# Designing a nanobody against a DUF4440 protein

The target is a DUF4440 domain-containing protein from Gammaproteobacteria, possibly one domain of a longer chain. Its binding site brings together helices, strands and loops, mixing hydrophobic side chains with charged ones.

Target sequence: MKQLSEIRSNWHNSFLRGDVEILKDIEMPSFKAVNELGIECRDARYSTINKRVSDGRWFKSSVYASDVSLDILELGDTCIITGLGEIRSKDSTIRRIFFSEIWIKINEGWKINQIHTSNANI

Starting nanobody: QVQLQESGGGLVQAGGSLRLSCAASGSTDSINGMGWYRQAPGKQRELVAHSIIGRPPVYADSVKGRFTISRDNAKNTVYLQMNSLKPEDTAVYYCNARTMVAGLLIDEYWGQGTQVTVSS

Structure prediction before any mutation:
């Protein structure tokens, strides 16, 4: 649990920085991001992130993630994390997101294999 | 940033037809969904129709069979064909676009609206 929370924090920070090399270390090759608009596979997401970073259209460095609530279900080598999170800038909330994450423990440590997200009202 | 421009609104007699258009500009490479909402005076904004790439369109019950949404992805433009118009269809019609940000986040953009008035 302590190790997973540290890896998950690094995953949030790396996403907001657009650091695809670190994301690649944390996300399984089979990783999928699912929402009401569709499903994106891991590598397709990296192309989008890299393009936006190079175009100056990614998050500013002052932006950070914060969990409002979490529920953690451990199922052996699988951990399901469900909750409500925010992406914030200074004192303002930019995004509020419901999520469900599937984390898998392998020899190298915890990896994320799937996330479902939907927008929440701010 | 995505900017949306609606056109095609106006005054029409009950039973008539109008076709609305909405062109998206700016950072359009990540638009996954486009659609139409409407707001009559004193009422809340409501969904009329939306289109997500690769899925069938969704319609409000009040417009099914009368309205058709279509999409030209090459032009980043969405259309709303409105047939058999009724006075209760009178509203400001707003274009909406949704972009997917690396599968985790959805951004939402709105046009300024176009007035549709259906006279009896």
């Amino acid at each position: 649990m302590k190790q997973l929370s540290e890896i998950r924090s690094n995953w949030h920070n790396s996403f907001l920085r657009g650091d695809v090399e670190i994301l690649k270390d944390i996300e399984m090759p089979s990783f999928k991001a699912v929402n009401e608009l569709g499903i994106e596979c891991r590598d397709a997401r990296y192309s989008t992130i890299n393009k936006r970073v190079s175009d100056g259209r990614w998050f500013k460095s002052s932006v950070y993630a914060s969990d409002v609530s979490l529920d953690i279900l451990e199922l052996g080598d699988t951990c399901i994390i469900t909750g409500l999170g925010e992406i914030r800038s200074k004192d303002s909330t930019i995004r509020r997101i419901f999520f469900s994450e599937i984390w898998i423990k392998i020899n190298e440590g915890w990896k994320i294999n799937q996330i479902h997200t939907s927008n929440a009202n701010i | 940033q995505v900017q949306l421009q609606e056109s095609g609104g106006g005054l029409v007699q009950a039973g008539g037809s109008l076709r609305l258009s909405c062109a998206a500009s700016g950072s359009t490479d990540s638009i996954n969904g486009m659609g139409w909402y409407r707001q009559a005076p004193g009422k809340q904004r409501e969904l009329v129709a939306h289109s997500i790439i690769g899925r069938p369109p969704v319609y409000a019950d009040s417009v099914k069979g009368r309205f058709t949404i279509s999409r030209d992805n090459a032009k980043n433009t969405v259309y709303l064909q409105m047939n058999s118009l009724k006075p209760e269809d009178t509203a400001v019609y707003y274009c909406n676009a949704r972009t997917m940000v690396a599968g985790l986040l959805i951004d939402e953009y709105w046009g300024q609206g176009t007035q549709v008035t259906v006279s009896s």

Numbering runs sequentially along each chain, with no antibody scheme. All structures and binding effects here, however believable, are computed and have not been measured.

At the outset, the nanobody's third binding loop, CDR3, reaches target Phe15, Phe59, Ile87 and Ile97 and forms salt bridges with Glu36 and Arg95. CDR1 meets target Arg52 and Arg57, and all three CDRs touch target Leu37. Every replacement is in the nanobody, and each variant is compared with the baseline, the best design up to that point.

## N32F/G33N

Q: What happens when CDR1 takes an aromatic ring and an amide through N32F/G33N?

A: The variant comes out far behind in the prediction. Binder Asn32 rests against target Leu37 in the baseline, and Gly33 grazes it. The variant has no reliable placement, so its contacts cannot be read. Crowding is possible, but neither replacement can be singled out.

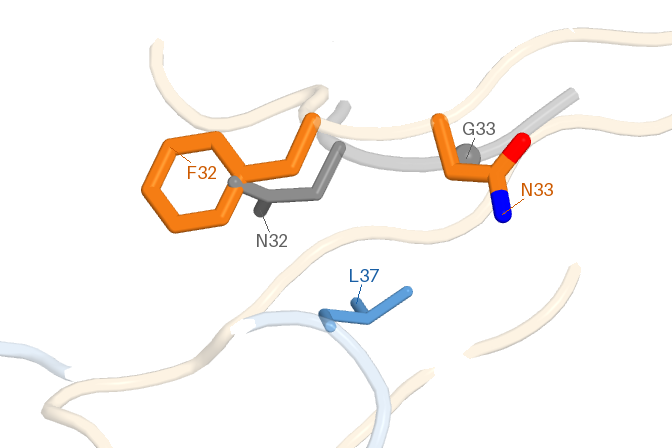
N32F/G33N beside target Leu37, with old side chains in gray, new ones in orange and target residues in blue. In every panel, a dashed line is a polar contact in that particular model; the text follows the consensus of the predictions, so the two can differ.

## D107E

Q: How does D107E, which lengthens an acidic CDR3 side chain, fare?

A: It is predicted to destabilize the complex severely. Binder Asp107 forms a salt bridge with target Arg95, whereas the glutamate variant finds no convincing binding position. The charge is unchanged, which suggests that this spot is sensitive to reach and geometry.

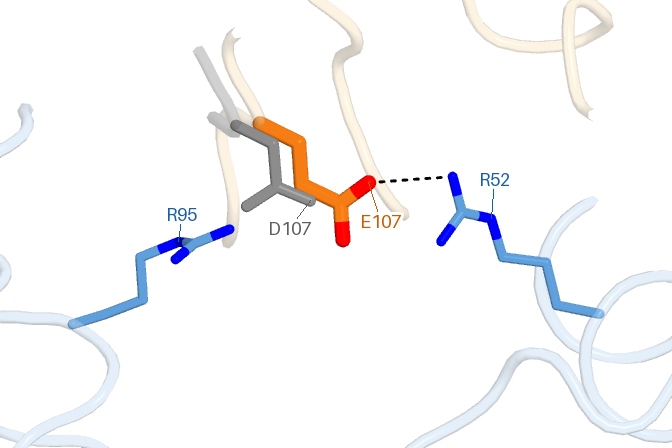
D107E with target Arg52 and Arg95.

## G33K/L105F

Q: What follows from G33K/L105F, a lysine in CDR1 and a phenylalanine in CDR3?

A: The pair is predicted to boost binding and becomes the baseline. Binder Lys33 lies against target Leu37, which glycine hardly reached. Binder Phe105 keeps leucine's contacts with target Phe15, Phe59, Ile87 and Ile97 and adds Arg95. Although binder Ile52 loosens from target Leu37 and binder Leu104 from target Trp11, fuller packing at either replaced position may compensate.

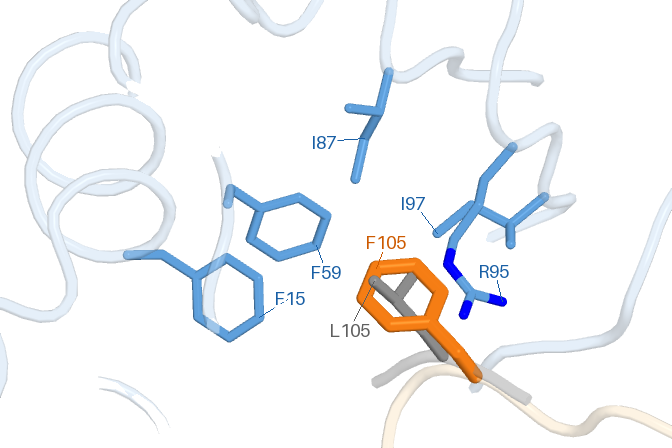
L105F among target Phe15, Phe59, Ile87, Arg95 and Ile97.

## R98G/F105M

Q: Within CDR3, what does R98G/F105M do?

A: It scores far below the baseline. Glycine cannot supply binder Arg98's salt bridge to target Glu36 or its contact with Leu37, and methionine puts a flexible chain where Phe105 sits in the hydrophobic pocket. Either could matter, and the modelled arrangement is too uncertain to show new contacts.

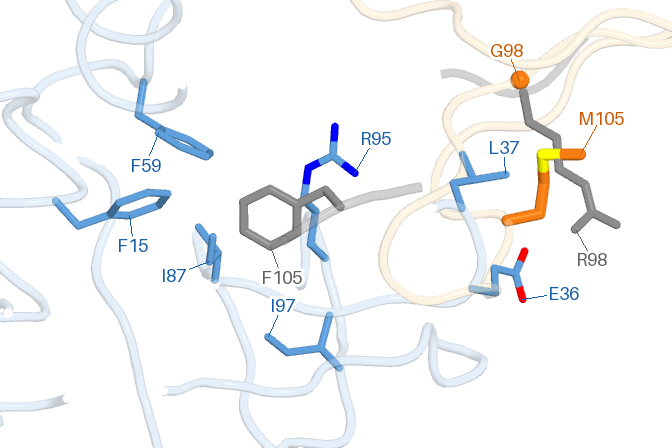
R98G/F105M laid onto the baseline's pose, with target Phe15, Glu36, Leu37, Phe59, Ile87, Arg95 and Ile97.

## L104G/F105L

Q: How do the smaller CDR3 side chains of L104G/F105L perform?

A: They are computed to be strongly unfavorable. Binder Gly104 keeps the backbone hydrogen bond to target Thr117 but gives up leucine's packing against Phe15 and Ile115. Binder Leu105 touches the same residues as phenylalanine. Nearby, binder Ala102 loses target Phe15 and binder Gly103 loses its bond to target Asn35, hinting that the loop is less well seated.

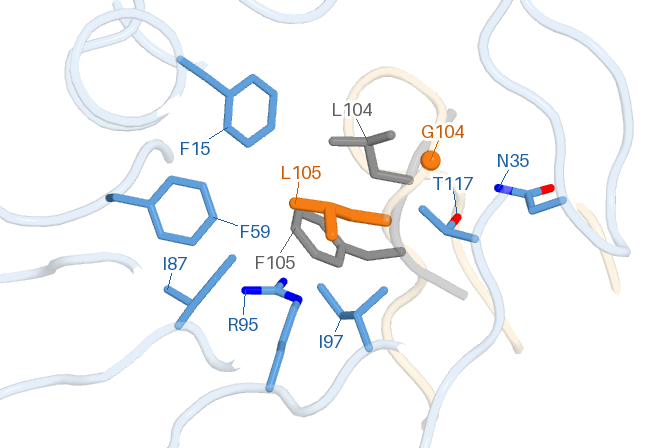
L104G/F105L with target Phe15, Asn35, Phe59, Ile87, Arg95, Ile97 and Thr117.

## L104Y/F105L

Q: And if position 104 takes a ring, in L104Y/F105L?

A: This variant also falls far behind in the prediction, with no dependable binding arrangement. Tyrosine may be too large for the space binder Leu104 occupies beside target Phe15 and Ile115, although the accompanying loss of Phe105 clouds that inference.

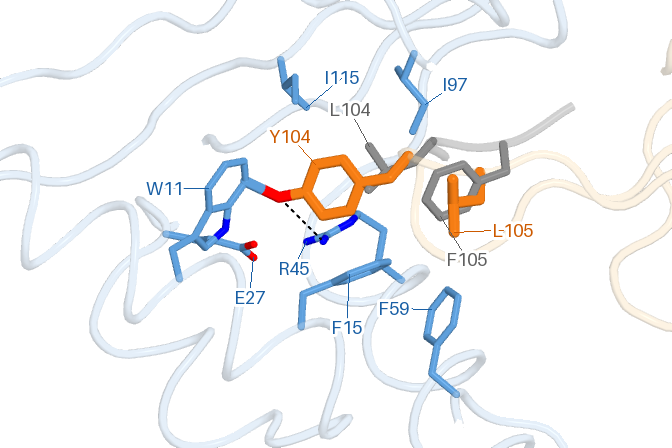
L104Y/F105L with target Trp11, Phe15, Glu27, Arg45, Phe59, Ile97 and Ile115.

## R98K

Q: What is the effect of R98K, exchanging one positive residue for another in CDR3?

A: It is predicted to stabilize the complex, and it joins the baseline. Like arginine, binder Lys98 forms a salt bridge with target Glu36 and leans on Leu37. The unchanged contacts do not explain the gain, though lysine's slimmer tip may fit more easily.

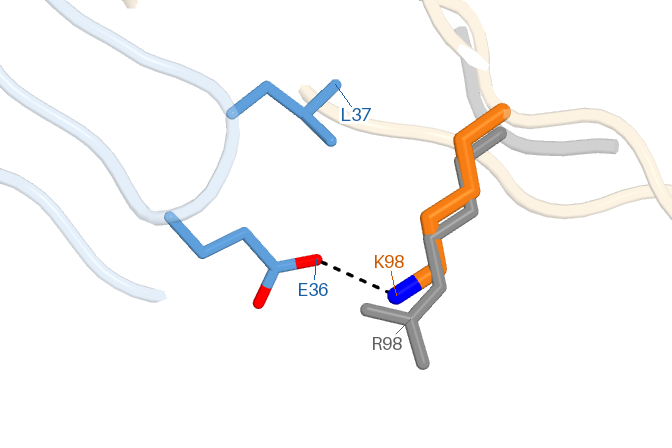
R98K beside target Glu36 and Leu37.

## N32Y

Q: How does N32Y, a lone aromatic replacement in CDR1, compare?

A: It scores below the baseline. Binder Tyr32 touches target Leu37 just as asparagine does, so the contacts offer no clear cause. The ring adds bulk without finding another partner.

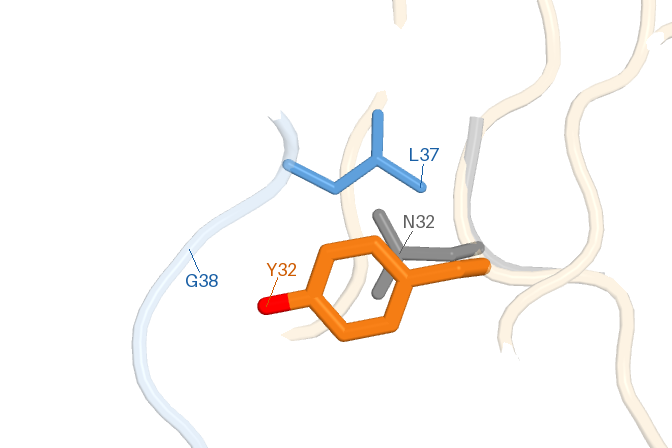
N32Y near target Leu37 and Gly38.

## I52L/L104T

Q: What comes of I52L in CDR2 together with L104T in CDR3?

A: The variant comes out ahead in the prediction, and both replacements carry forward. Binder Leu52 settles against target Leu37, which isoleucine was only brushing. Binder Thr104 gives up target Ile115, retains Phe15 and the backbone bond to Thr117, and adds a hydrogen bond to Arg45. Threonine's methyl and hydroxyl plausibly suit this partly polar spot, though the credit cannot be divided.

Elsewhere, binder Thr28 gains a hydrogen bond to target Lys51, and binder Met100 contacts target Asn35. Target Arg52 exchanges its hydrogen bond with binder Ser30 for a salt bridge with binder Asp29.

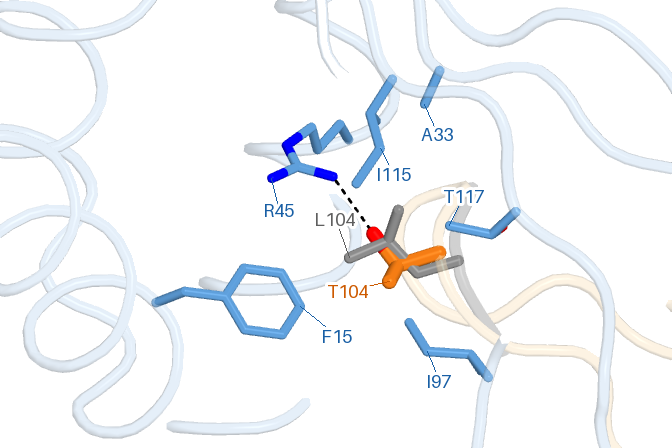
L104T with target Phe15, Ala33, Arg45, Ile97, Ile115 and Thr117.

## M100R

Q: What does a positive charge in CDR3, introduced by M100R, bring?

A: M100R is predicted to diminish binding. Binder Met100 lies across target Asn35, Leu37, Gly38 and Glu40, while arginine keeps only Leu37 and forms no salt bridge with Glu40. The binder's Thr28 bond to target Lys51 and Asp29 bridge to target Arg52 also go, despite some new contacts. Methionine's flexible, uncharged chain seems to follow this surface better.

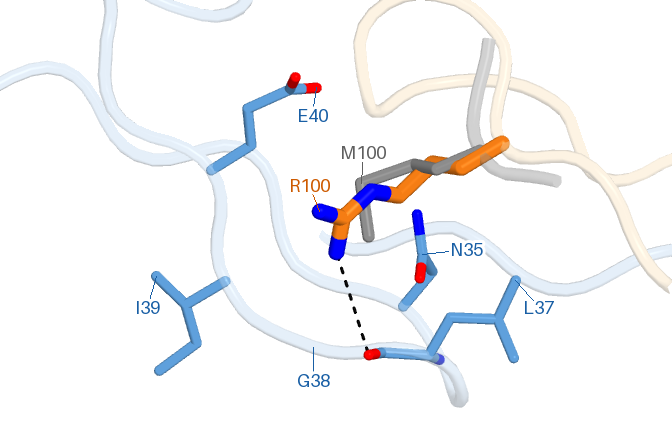
M100R with target Asn35, Leu37, Gly38, Ile39 and Glu40.

## M100L/T104N

Q: Where does M100L/T104N, which keeps one CDR3 position hydrophobic and the other polar, land?

A: It lands far below the baseline in the prediction. Binder Leu100, like arginine, retains only target Leu37, and binder Thr28 again loses target Lys51. Binder Asn104 reproduces threonine's contacts with target Phe15, Arg45 and Thr117. The visible loss is thus mainly at position 100, but asparagine may contribute.

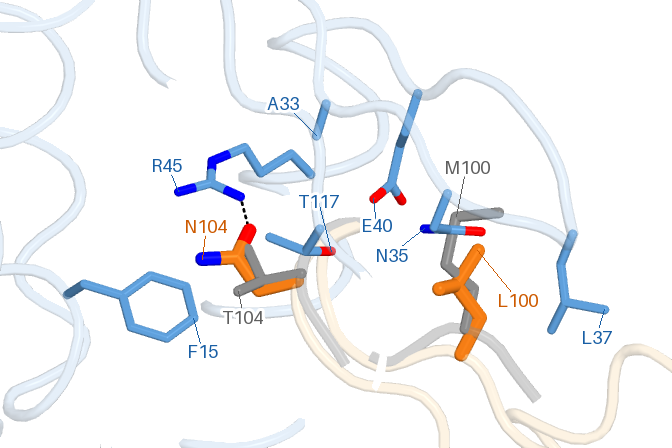
M100L/T104N with target Phe15, Ala33, Asn35, Leu37, Glu40, Arg45 and Thr117.

## N32G/V101P

Q: What results from N32G/V101P, with glycine in CDR1 and proline in CDR3?

A: A large drop in binding is predicted. Binder Gly32 scarcely reaches target Leu37, and binder Pro101 keeps valine's contact with target Arg52 but loses Trp58. The binder's Thr28 and Asp29 also let go of target Lys51 and Arg57, respectively. Both replacements alter backbone freedom, so changed loop shapes may add to the lost packing.

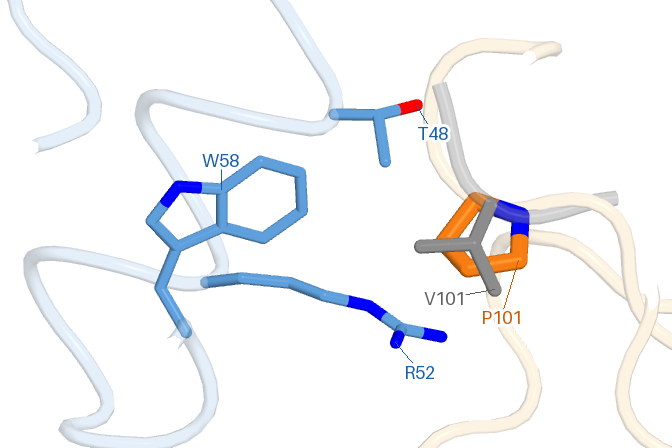
V101P with target Thr48, Arg52 and Trp58.

## S27N/L52G

Q: How does the nanobody respond to S27N in CDR1 plus L52G in CDR2?

A: The combination is computed to be unfavorable. Binder residue 27 only skims target Arg57, whether serine or asparagine, while binder Gly52 loses leucine's hold on target Leu37. The links from binder Thr28, Asp29 and Met100 to target Lys51, Arg52 and Asn35, respectively, disappear too. Removing the leucine is the likelier cause, though it is not tested alone.

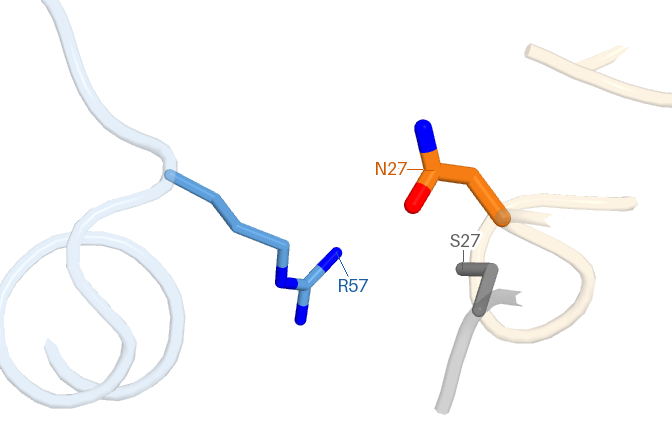
S27N beside target Arg57.

## K98Y/T104N

Q: What about K98Y/T104N, placing a ring and an amide in CDR3?

A: The pair is predicted to destabilize the complex greatly. Binder Tyr98 still touches target Leu37 but cannot form a salt bridge with Glu36. Binder Leu52 loses target Leu37, and the CDR1 contacts rearrange. The missing charge is a plausible cause, yet Asn104, despite keeping threonine's contacts, remains suspect because both variants containing it score poorly.

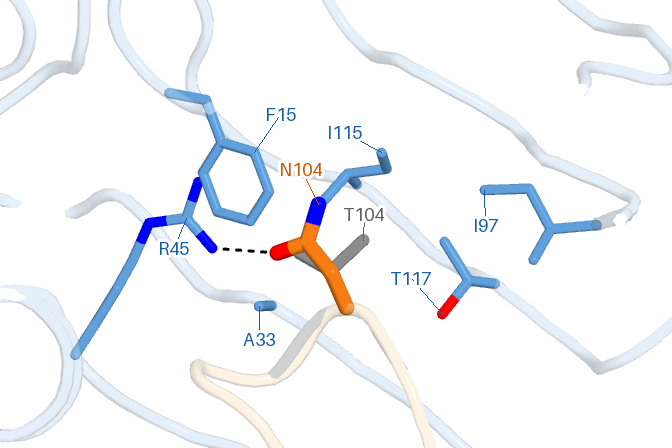
T104N with target Phe15, Ala33, Arg45, Ile97, Ile115 and Thr117.

## K33S/F105L

Q: What happens with K33S/F105L, which shrinks side chains in CDR1 and CDR3?

A: The variant comes out behind in the prediction. Binder Ser33 makes only glancing contact with target Leu37, while Leu105 keeps phenylalanine's partners. Binder Thr104 gains packing against target Ile115 and Thr117, but CDR1 loses its bond to target Lys51 and its bridge to target Arg52. Larger side chains probably fill one or both positions better.

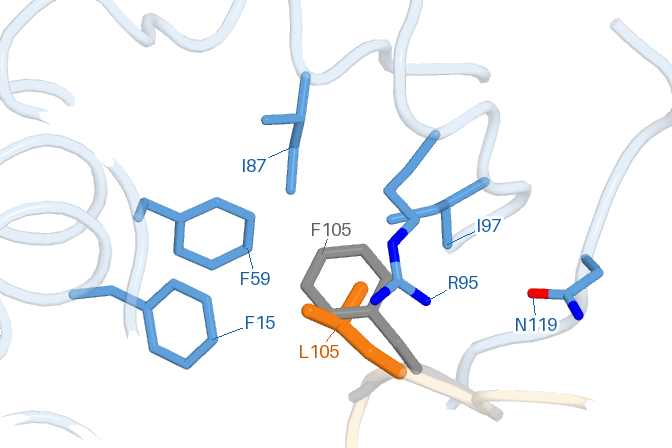
F105L with target Phe15, Phe59, Ile87, Arg95, Ile97 and Asn119.

## A102Y

Q: How does A102Y, an aromatic replacement in the middle of CDR3, turn out?

A: It scores far below the baseline. Binder Ala102 nestles against target Phe15 and Ile49, with its backbone hydrogen-bonded to Arg45. No trustworthy placement emerges with tyrosine, suggesting that this recess cannot hold the ring.

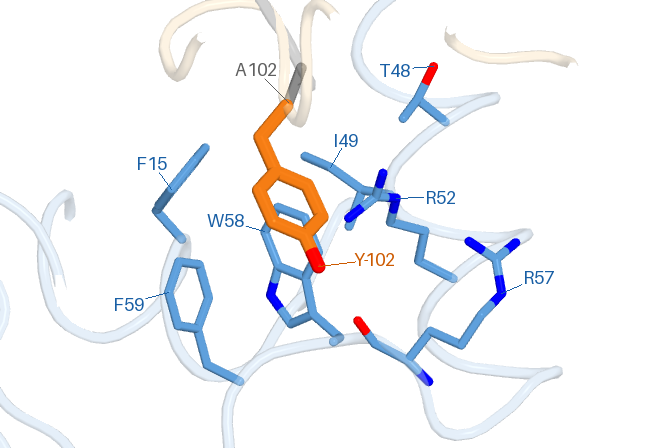
A102Y laid onto the baseline's pose, with target Phe15, Thr48, Ile49, Arg52, Arg57, Trp58 and Phe59.

## The resulting design

The best design carries G33K/I52L/R98K/L104T/L105F. It comes out far ahead of the starting nanobody in the prediction, and its interface is modelled with confidence.

Final nanobody: QVQLQESGGGLVQAGGSLRLSCAASGSTDSINKMGWYRQAPGKQRELVAHSLIGRPPVYADSVKGRFTISRDNAKNTVYLQMNSLKPEDTAVYYCNAKTMVAGTFIDEYWGQGTQVTVSS

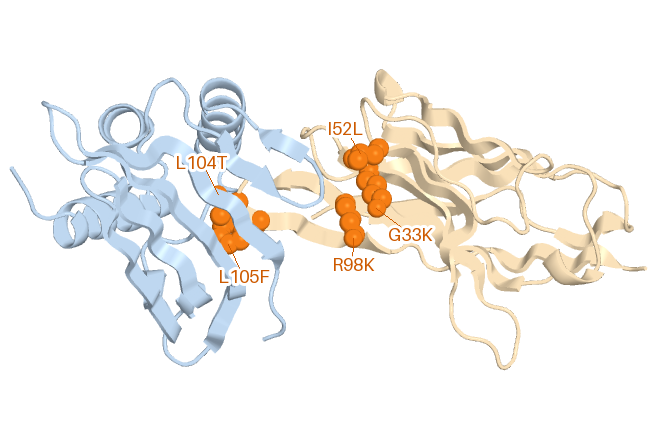
The whole final complex, with the target in pale blue, the binder in pale orange and side chains that differ from the start as orange spheres.

## What this target wants

The predictions favor a closely fitted CDR3. On the binder, that means a small Ala102 by target Phe15 and Ile49, Thr104 between target Phe15 and Arg45, and Phe105 in the hydrophobic pocket. Binder Met100 covers target Asn35, Leu37, Gly38 and Glu40, and binder Val101 meets target Arg52 and Trp58. The backbone of binder residues 102, 103, 104 and 106 supplies hydrogen bonds.

Around this core, the favored charges are binder Lys98 for target Glu36 and binder Asp107 for target Arg95. Binder Asn32, Lys33 and Leu52 help enclose target Leu37, while binder Thr28 and Asp29, never themselves varied, engage target Lys51, Arg52 and Arg57. The preferences at binder positions 33, 52, 101, 104 and 105 rest on paired replacements and are less certain.

Single replacements argue against tyrosine at binder positions 32 and 102, arginine at 100 and glutamate at 107. More tentatively, the predictions favor avoiding glycine in place of a packing side chain, a neutral residue at 98, leucine at 100, proline at 101, and tyrosine or asparagine at 104.